Minibinder mutations against a surface-adhesin protein E-like domain

Our target is a surface-adhesin protein E-like domain-containing protein from Betaproteobacteria: MQKLIYIVLFLLFSSQALAEWTLIFANDETDAKYYVDLSSLNKRKETIRMMTLEDYTAPEIAKKGQKKISYNSVKTLSEFNCGLETMRVLSYSVYKNQMAFGEPILSKGIPFEWSKVNHNTVNDAYLNIACNEI

Our starting minibinder is: EPRPLFRMTREAAEELLRQFERSADAFFSGDDDDDEILFEVLVHQLLRQYRSSGGDNPDVFELAQEFFRRFRRR

This is the structural model for those sequences.
Amino acid sequence: MQKLIYIVLFLLFSSQALAEWTLIFANDETDAKYYVDLSSLNKRKETIRMMTLEDYTAPEIAKKGQKKISYNSVKTLSEFNCGLETMRVLSYSVYKNQMAFGEPILSKGIPFEWSKVNHNTVNDAYLNIACNEI
Amino acid sequence: EPRPLFRMTREAAEELLRQFERSADAFFSGDDDDDEILFEVLVHQLLRQYRSSGGDNPDVFELAQEFFRRFRRR
Repeated sequence: MQKLIYIVLFLLFSSQALAEWTLIFANDETDAKYYVDLSSLNKRKETIRMMTLEDYTAPEIAKKGQKKISYNSVKTLSEFNCGLETMRVLSYSVYKNQMAFGEPILSKGIPFEWSKVNHNTVNDAYLNIACNEI
Repeated sequence: EPRPLFRMTREAAEELLRQFERSADAFFSGDDDDDEILFEVLVHQLLRQYRSSGGDNPDVFELAQEFFRRFRRR
């Protein structure tokens, strides 16, 4: 009994992704919720990296030819230049489950070009959070 | 300080679509089907963010659809 309790507690602390998703915006009309993982913040020389998540309650479908996927969340690693107010995406991971649970069904890690962050966008909110740590 | 207001103007949405266009070569440098499916996911994210900000301008949806058609012709 006691050893099983310790094993269960250990698995709870070590087996889950320790991402702590903080909701920053939700709009029920579009069925999308936007999260940041503040524990993922990674300061570099002049930039900051942060994981973000877009989560849907209803599955989304993407098709090309005969291929079709159903997905409920997309996790993004982004990099922000606070002084220039620019960002780029470093990787995307698409998940069948909500909240990036389980293994991604598609993943691509290739740096996009840097681009200006436009005001009044979700990316502007991400930039402000990453650069100011609210 | 005002809270973030996700109200995307038509001009901001067009700029984001141009930024996607400039990055499209990264999606064609590897696998054809998986890269195109992922690109569709990303375009849907942009359109959803536009709608989340209260946008329902048909011109923006038409622009995004035209961009997606050009991408698929590549």

Every structure and binding effect here, however plausible, is computed rather than measured.

1. We begin with the starting binder as our template and make p.Leu5Ser, p.Gln19Leu, p.Ser29Leu and p.Gln49Val. Binder Gln19 hydrogen-bonds to target Ser115 and the Lys116 backbone, while Gln49 touches target Val122. This candidate is predicted to be deleterious. Leu19 rests against target Glu113 and Ser115 without those bonds, and Val49 leaves Val122; either loss may matter.

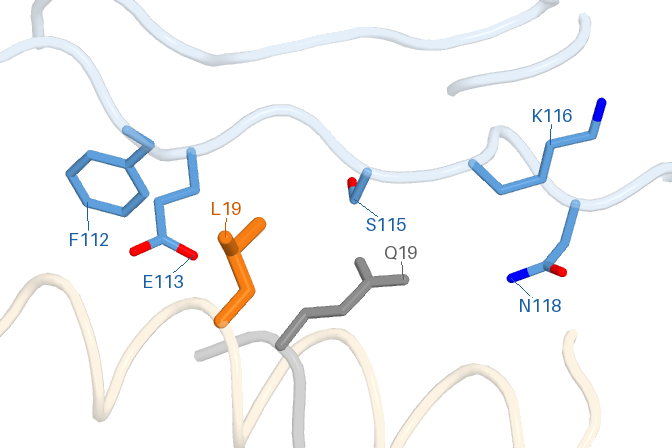
The p.Gln19Leu site, old side chain gray and new orange, with target residues including Glu113, Ser115 and Lys116 in blue. The close-ups each come from a single predicted structure, whose polar contacts are dashed; the text goes by what most predictions agree on, which may be fewer bonds.

2. Next, p.Gln19His changes that same glutamine, and p.Phe68Leu changes a residue without steady target contact. The pair is predicted to be beneficial and becomes the template. His19 lies against target Glu113 and Ser115 and hydrogen-bonds to the Glu113 backbone. A ring that both packs and bonds probably helps, though neither mutation is tested alone.

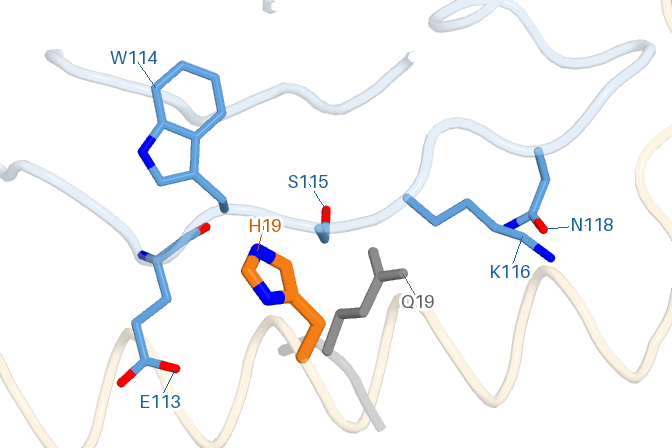
The p.Gln19His site beside target Glu113 and Ser115.

3. Consider p.Arg3Val, p.Ala12Arg, p.Phe27Trp and p.Arg72Phe. Arg3 pairs backbones with target Ile24, Ala12 touches target Asn118, and Phe27 covers target Ile110, Pro111 and Phe112. The set is predicted to be strongly deleterious. Although Trp27 reaches target Tyr92 and Lys108, binder Phe6 leaves target Phe25, Thr121 and Val122, and the backbone pairing disappears. Perhaps the binder's N-terminal loop loosens.

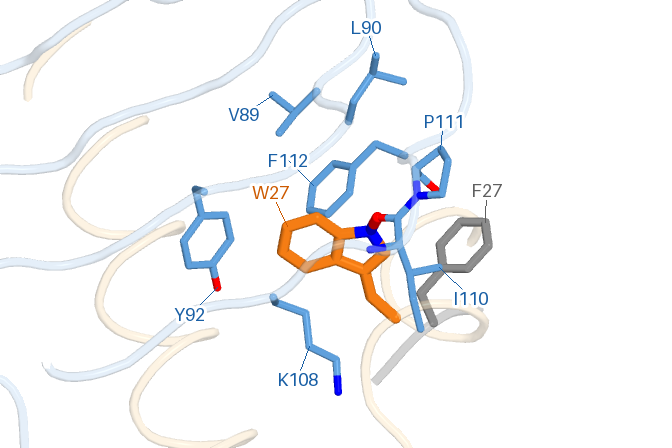
The p.Phe27Trp site among target Tyr92, Lys108, Ile110 and Phe112.

4. Now take p.Pro2Phe, p.Asp34Phe and p.Val41His. Asp34 forms a salt bridge with target Lys67, and Val41 sits against target Tyr71. These mutations are predicted to be strongly deleterious. No reliable bound arrangement emerges, so a cost from burying polar histidine is only a guess.

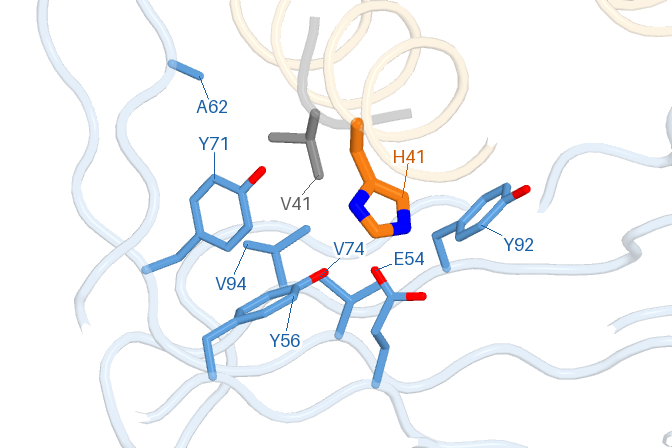
The p.Val41His site near target Tyr71, Val74 and Val94.

5. Here we have p.Phe6Met, p.Asp35Gln and p.Ile37Asp. Phe6 covers the target's Phe25 patch, Asp35 pairs with target Lys108, and Ile37 touches target Lys63, Lys67, Ile69 and Leu106. The effect is predicted to be deleterious. Asp37 gains salt bridges to target Lys64 and Lys67, but the Lys108 bridge goes and Met6 retains only target Asn120. Lost packing and a charge beside hydrophobic residues may outweigh the gains.

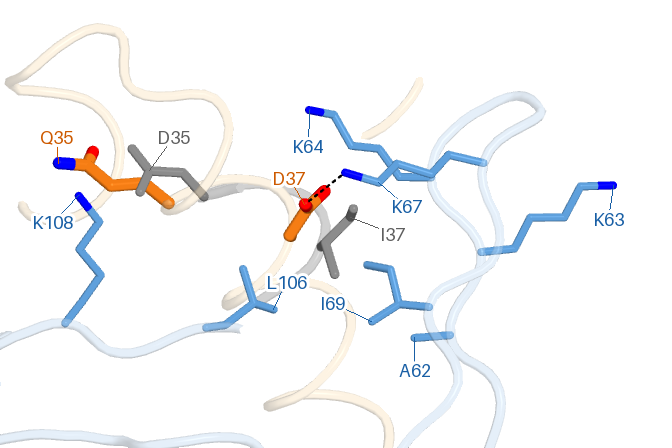
The p.Ile37Asp and p.Asp35Gln sites with target Lys64, Lys67 and Lys108.

6. With p.Phe6Leu, p.Ile37Met, p.Gln45Asn and p.Gln49Phe, those hydrophobic positions change again, alongside glutamines that contact target Glu54. This combination is predicted to be strongly deleterious. The binder cannot be placed with confidence, leaving no contacts to explain why.

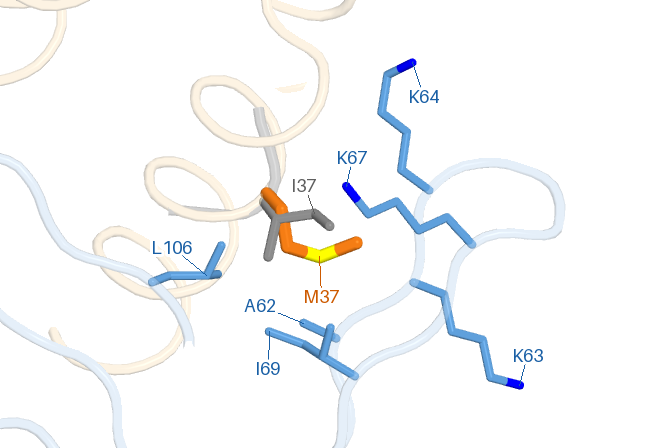
The p.Ile37Met site near target Lys63, Ile69 and Leu106.

7. Turn to p.His19Tyr, p.Ser23Phe, p.Phe28Glu and p.Asp33Gln. His19 bonds to target Glu113, Ser23 touches target Phe112, Phe28 covers target Lys108, Ile110 and Phe112, and Asp33 meets target Lys64. The changes are predicted to be deleterious. Both new rings touch Phe112, but the histidine's bond vanishes and Glu28 and Gln33 disengage, which plausibly costs more.

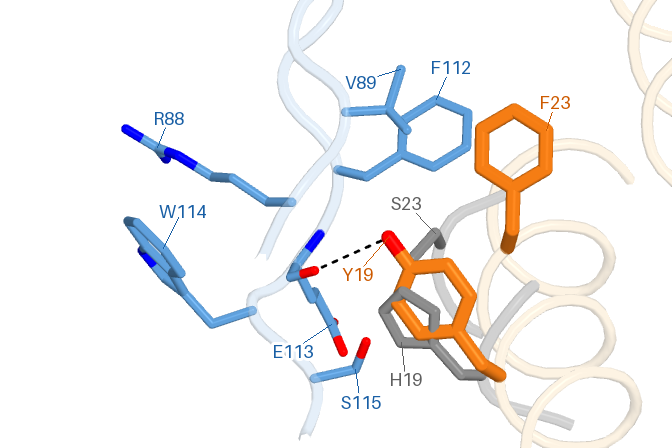
The p.His19Tyr and p.Ser23Phe sites beside target Phe112 and Glu113.

8. This candidate carries p.Pro2Ile, p.His19Phe, p.Glu40Arg and p.Leu42Ile. Glu40 bonds to the target's Lys63 backbone, and Leu42 touches target Tyr92 and Phe112. It is predicted to be deleterious. Arg40 keeps the bond and Ile42 keeps Tyr92, but Phe19 disengages and the binder shifts, its loop leaving target Phe25. That rearrangement may be responsible.

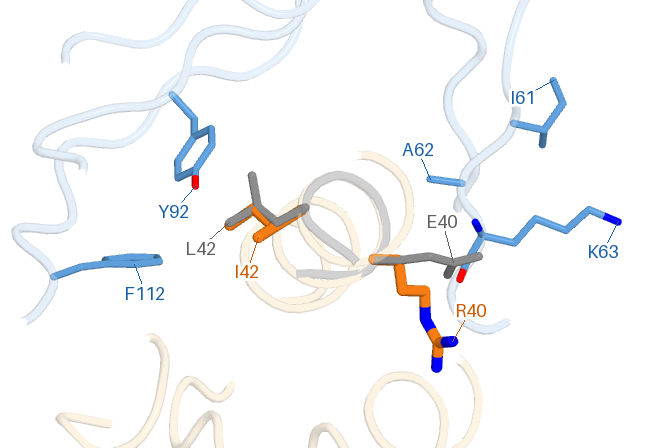
The p.Glu40Arg and p.Leu42Ile sites with target Lys63, Tyr92 and Phe112.

9. What about p.Leu5Phe, p.Phe6Asp and p.Ile37Val? Leu5 and Phe6 share target Phe25, and Ile37 lies against target Ile69 and Leu106. The trio is predicted to be deleterious. Phe5 takes over Phe6's patch and Val37 keeps both hydrophobic partners, but binder Arg7 loses its backbone bond to target Asn120. Moving the ring may pull the loop out of register.

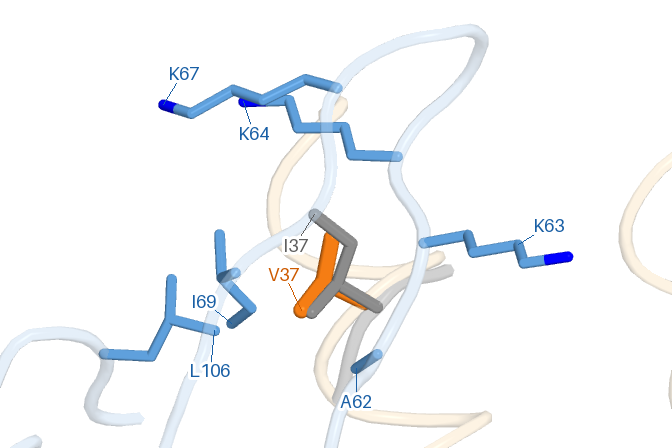
The p.Ile37Val site near target Lys64, Ile69 and Leu106.

10. We move to p.Leu5Asp, p.His19Thr, p.Ser23Glu and p.Phe28Tyr, at positions touching target Phe25, Glu113, Phe112 and Ile110, respectively. Together they are predicted to be deleterious. Asp5, Thr19 and Tyr28 make no lasting contact. Glu23 bonds to the Glu113 backbone, but the neighboring negative charges probably repel.

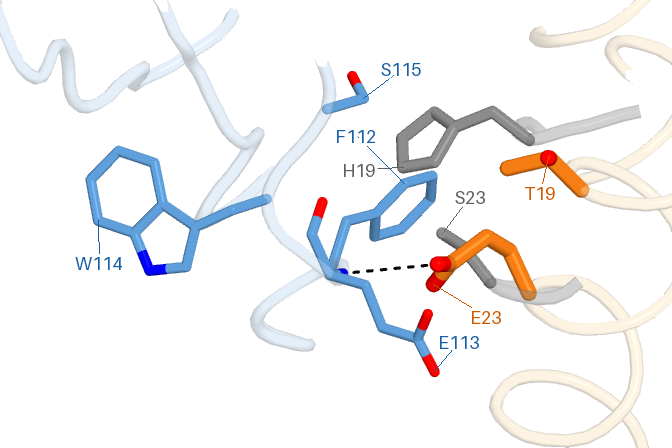
The p.Ser23Glu and p.His19Thr sites beside target Phe112 and Glu113.

11. Next come p.Phe27Val, p.Phe28Ile, p.Asp33Asn and p.Glu40Asp. Both phenylalanines cover target Ile110 and Phe112, while the acids contact the target's Ala62 to Lys64 stretch. The result is predicted to be neutral, so the template stays. Val27 keeps Ile110, Ile28 disengages, and Asn33 and Asp40 preserve their contacts. New packing of binder Leu38 on Ile110 and binder Phe39 on Phe112 may compensate.

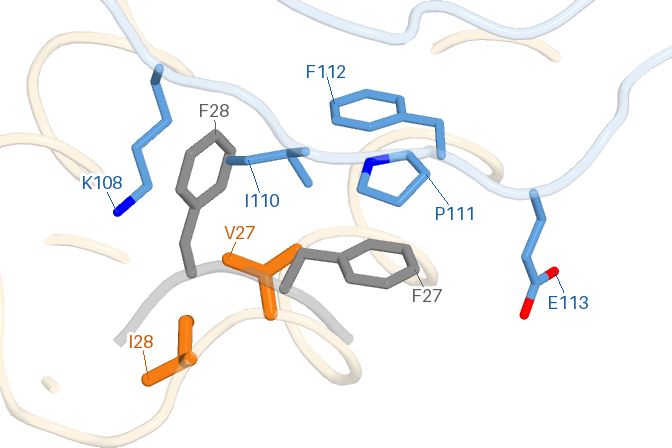
The p.Phe27Val and p.Phe28Ile sites with target Ile110 and Phe112.

12. In the binder's second helix, we make p.Leu38Phe, p.Gln45Ser and p.Arg48Pro. Leu38 touches target Tyr92, Leu106 and Lys108, Gln45 meets target Glu54, and Arg48 forms salt bridges with target Asp31 and Glu60. This is predicted to be strongly deleterious. No dependable complex appears; proline may break the helix, though its effect is not isolated.

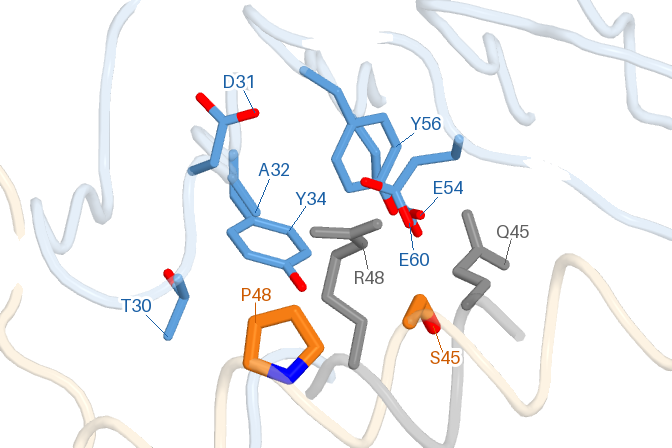
The p.Arg48Pro and p.Gln45Ser sites near target Asp31, Glu54 and Glu60.

13. Take p.Ser23Arg, p.Glu40Gln, p.Gln45Leu and p.Arg72Ala. The first three positions contact target Phe112, Lys63 and Glu54, respectively, while Arg72 grazes Lys63. The candidate is predicted to be deleterious. Arg23 pairs with target Glu113 and Leu45 reaches target Val74, yet the binder shifts. Its Phe6 leaves target Phe25 and Val122, possibly outweighing those gains.

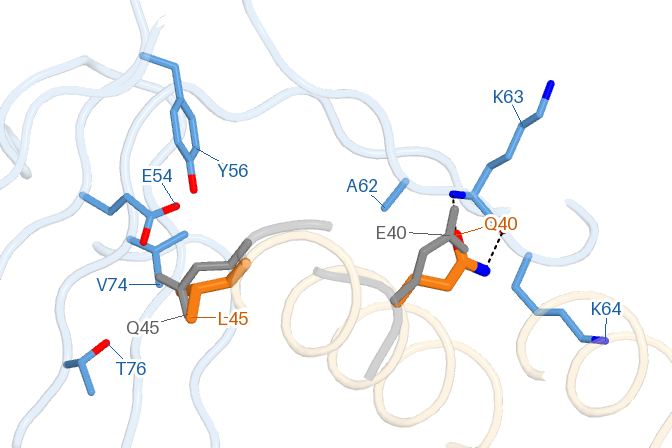
The p.Gln45Leu and p.Glu40Gln sites with target Glu54, Lys63 and Val74.

14. Now p.Leu5Glu, p.Glu15Leu, p.His19Ser and p.Glu40Ser alter a contact with target Phe25 and hydrogen bonds to target Asn118, Glu113 and Lys63. They are predicted to be neutral and are not retained. The new residues hardly engage, but binder Arg22 and Ser23 pick up Glu113, perhaps standing in for the histidine.

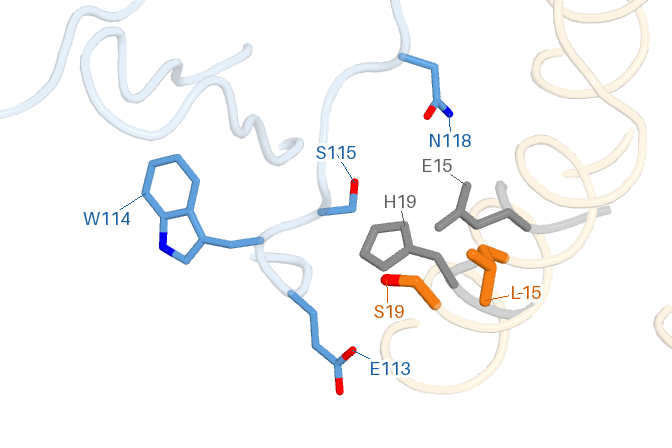
The p.His19Ser and p.Glu15Leu sites beside target Glu113, Ser115 and Asn118.

15. Consider p.Ala12Phe with p.Phe28Tyr. Ala12 sits against target Asn118, and Phe28 against target Lys108, Ile110 and Phe112. The pair is predicted to be strongly deleterious. Tyr28 disengages, and Phe12 reaches target Thr121 while binder Phe6 loses both Thr121 and target Phe25. As in candidate 3, bulk at position 12 may crowd out the loop.

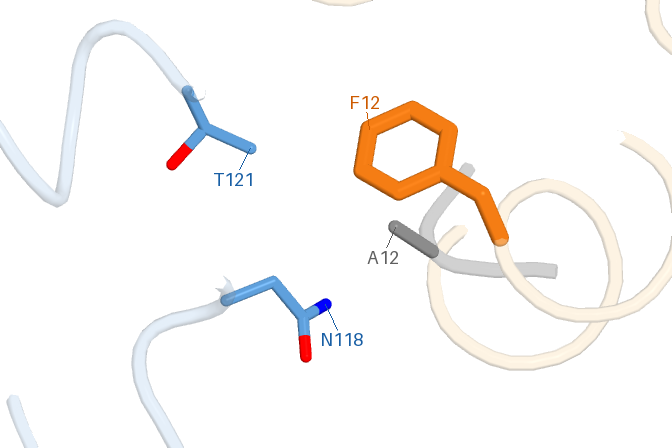
The p.Ala12Phe site beside target Asn118 and Thr121.

16. Here p.Phe6Ile and p.Phe28Leu replace rings lying on the target's Phe25 and Phe112 patches, respectively. The outcome is predicted to be deleterious. Ile6 holds target Phe25 and Asn120 but loses Thr121 and Val122, and Leu28 finds no steady partner. Reduced packing at either site could be responsible.

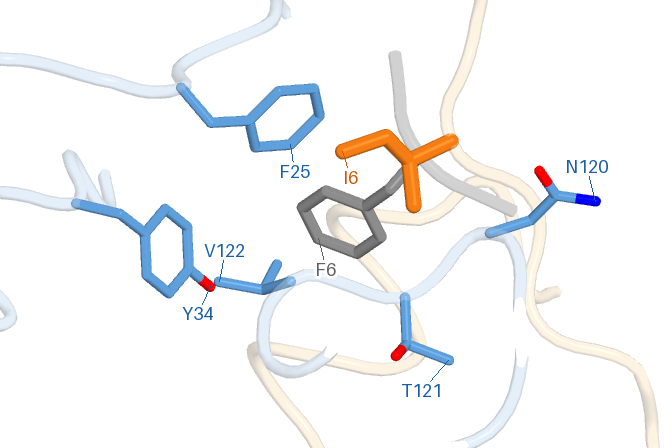
The p.Phe6Ile site among target Phe25, Asn120, Thr121 and Val122.

17. Then p.Phe6Ile returns with p.Ala26Lys, p.Ile37Thr and p.Leu42Ile. Ala26 has no steady contact, Ile37 lies by target Lys63, Ile69 and Leu106, and Leu42 touches target Tyr92 and Phe112. The set is predicted to be strongly beneficial and becomes the template. Lys26 forms a salt bridge with target Glu113, and Thr37 bonds to the Lys63 backbone while keeping most packing. Ile6 touches target Phe25 and Val122, and Ile42 retains Tyr92. The added polar contacts plausibly help, but no single mutation can claim credit.

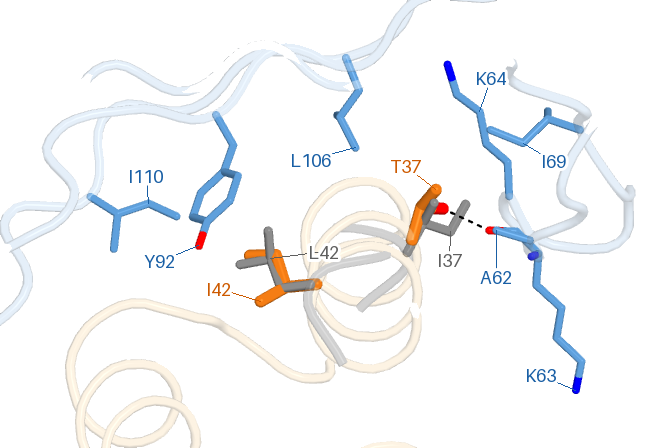
The p.Ile37Thr and p.Leu42Ile sites with target Lys63, Ile69, Tyr92 and Leu106.

18. We make p.Arg3Tyr, p.Thr37Phe and p.Arg48Phe. Arg3 and Thr37 bond to the target backbone at Ile24 and Lys63; Arg48 does so at Thr30 and Asp31 and pairs with target Glu60. The trio is predicted to be beneficial and joins the template. Tyr3 touches target Ile129, Phe37 extends to target Tyr71, Val94 and Ile105, and Phe48 covers target Thr30, Ala32, Tyr56 and Glu60. Broader packing apparently outweighs the lost polar interactions.

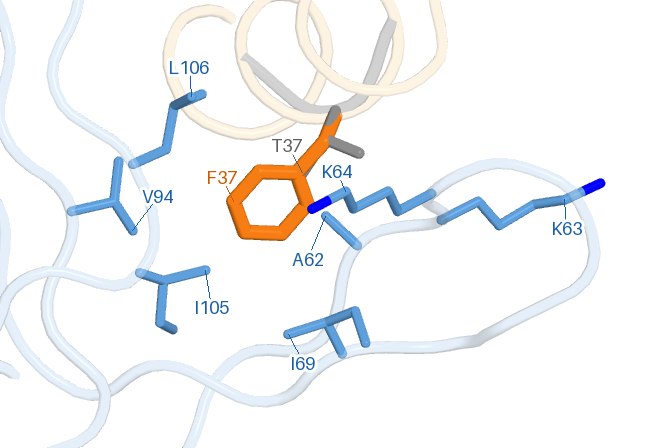
The p.Thr37Phe site among target Ile69, Val94, Ile105 and Leu106.

19. At the binder's termini, p.Glu1Leu changes a residue grazing target Ile24, and p.Arg74Gln one without steady contact. The pair is predicted to be neutral, leaving the template unchanged. Leu1 meets target Leu23, but a contact from a presumably flexible end may add little.

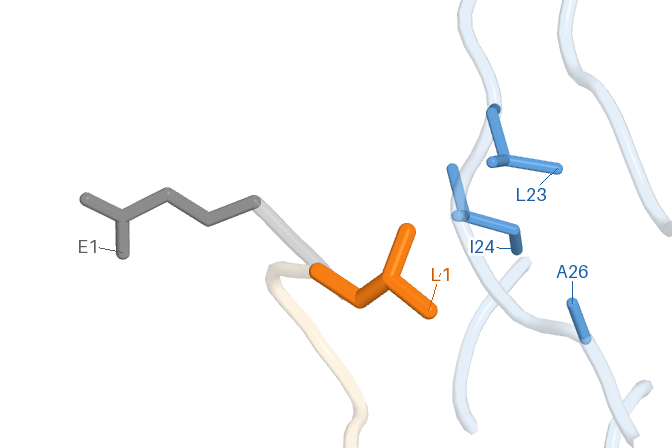
The p.Glu1Leu site near target Leu23 and Ile24, with the old binder overlaid on the new pose.

Our best design is candidate 18, whose accumulated mutations are predicted to be strongly beneficial relative to the start. It carries p.Arg3Tyr, p.Phe6Ile, p.Gln19His, p.Ala26Lys, p.Ile37Phe, p.Leu42Ile, p.Arg48Phe and p.Phe68Leu, and its interface is confidently modelled: EPYPLIRMTREAAEELLRHFERSADKFFSGDDDDDEFLFEVIVHQLLFQYRSSGGDNPDVFELAQEFLRRFRRR

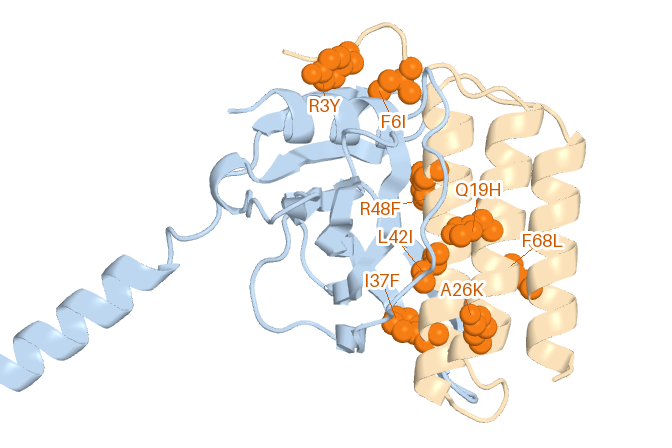
The final complex, target pale blue and binder pale orange, with side chains that differ from the start as orange spheres.

So what does this target want? Along the binder's second helix, the predictions favor hydrophobic packing: Phe37 against target Ile69, Val94 and Leu106, aliphatic residues at 38, 41 and 42 against target Tyr71 and Tyr92, and Phe48 over target Tyr56. Threonine at 37 also features in a favored design. Between these patches, binder Gln45 and Gln49 hydrogen-bond to target Glu54.

Elsewhere, the predictions favor a hydrophobic residue at 6 on target Phe25 and Val122, binder Arg7's backbone bond to target Asn120, and a small residue at 12. Charges are complementary, with Lys26 facing target Glu113, and Asp34 and Asp35 facing target Lys64 and Lys108. Binder His19, Phe27 and Phe28 suit the target's Ile110 to Ser115 stretch, though they seem replaceable when neighbors compensate.

Because mutations come in groups, the warnings are inferences too. The predictions argue against bulk at 12, aspartate at 37, histidine at 41, proline at 48 and replacing Gln45, and repeatedly against gaining a local contact while the binder's N-terminal loop slips off its hydrophobic patch.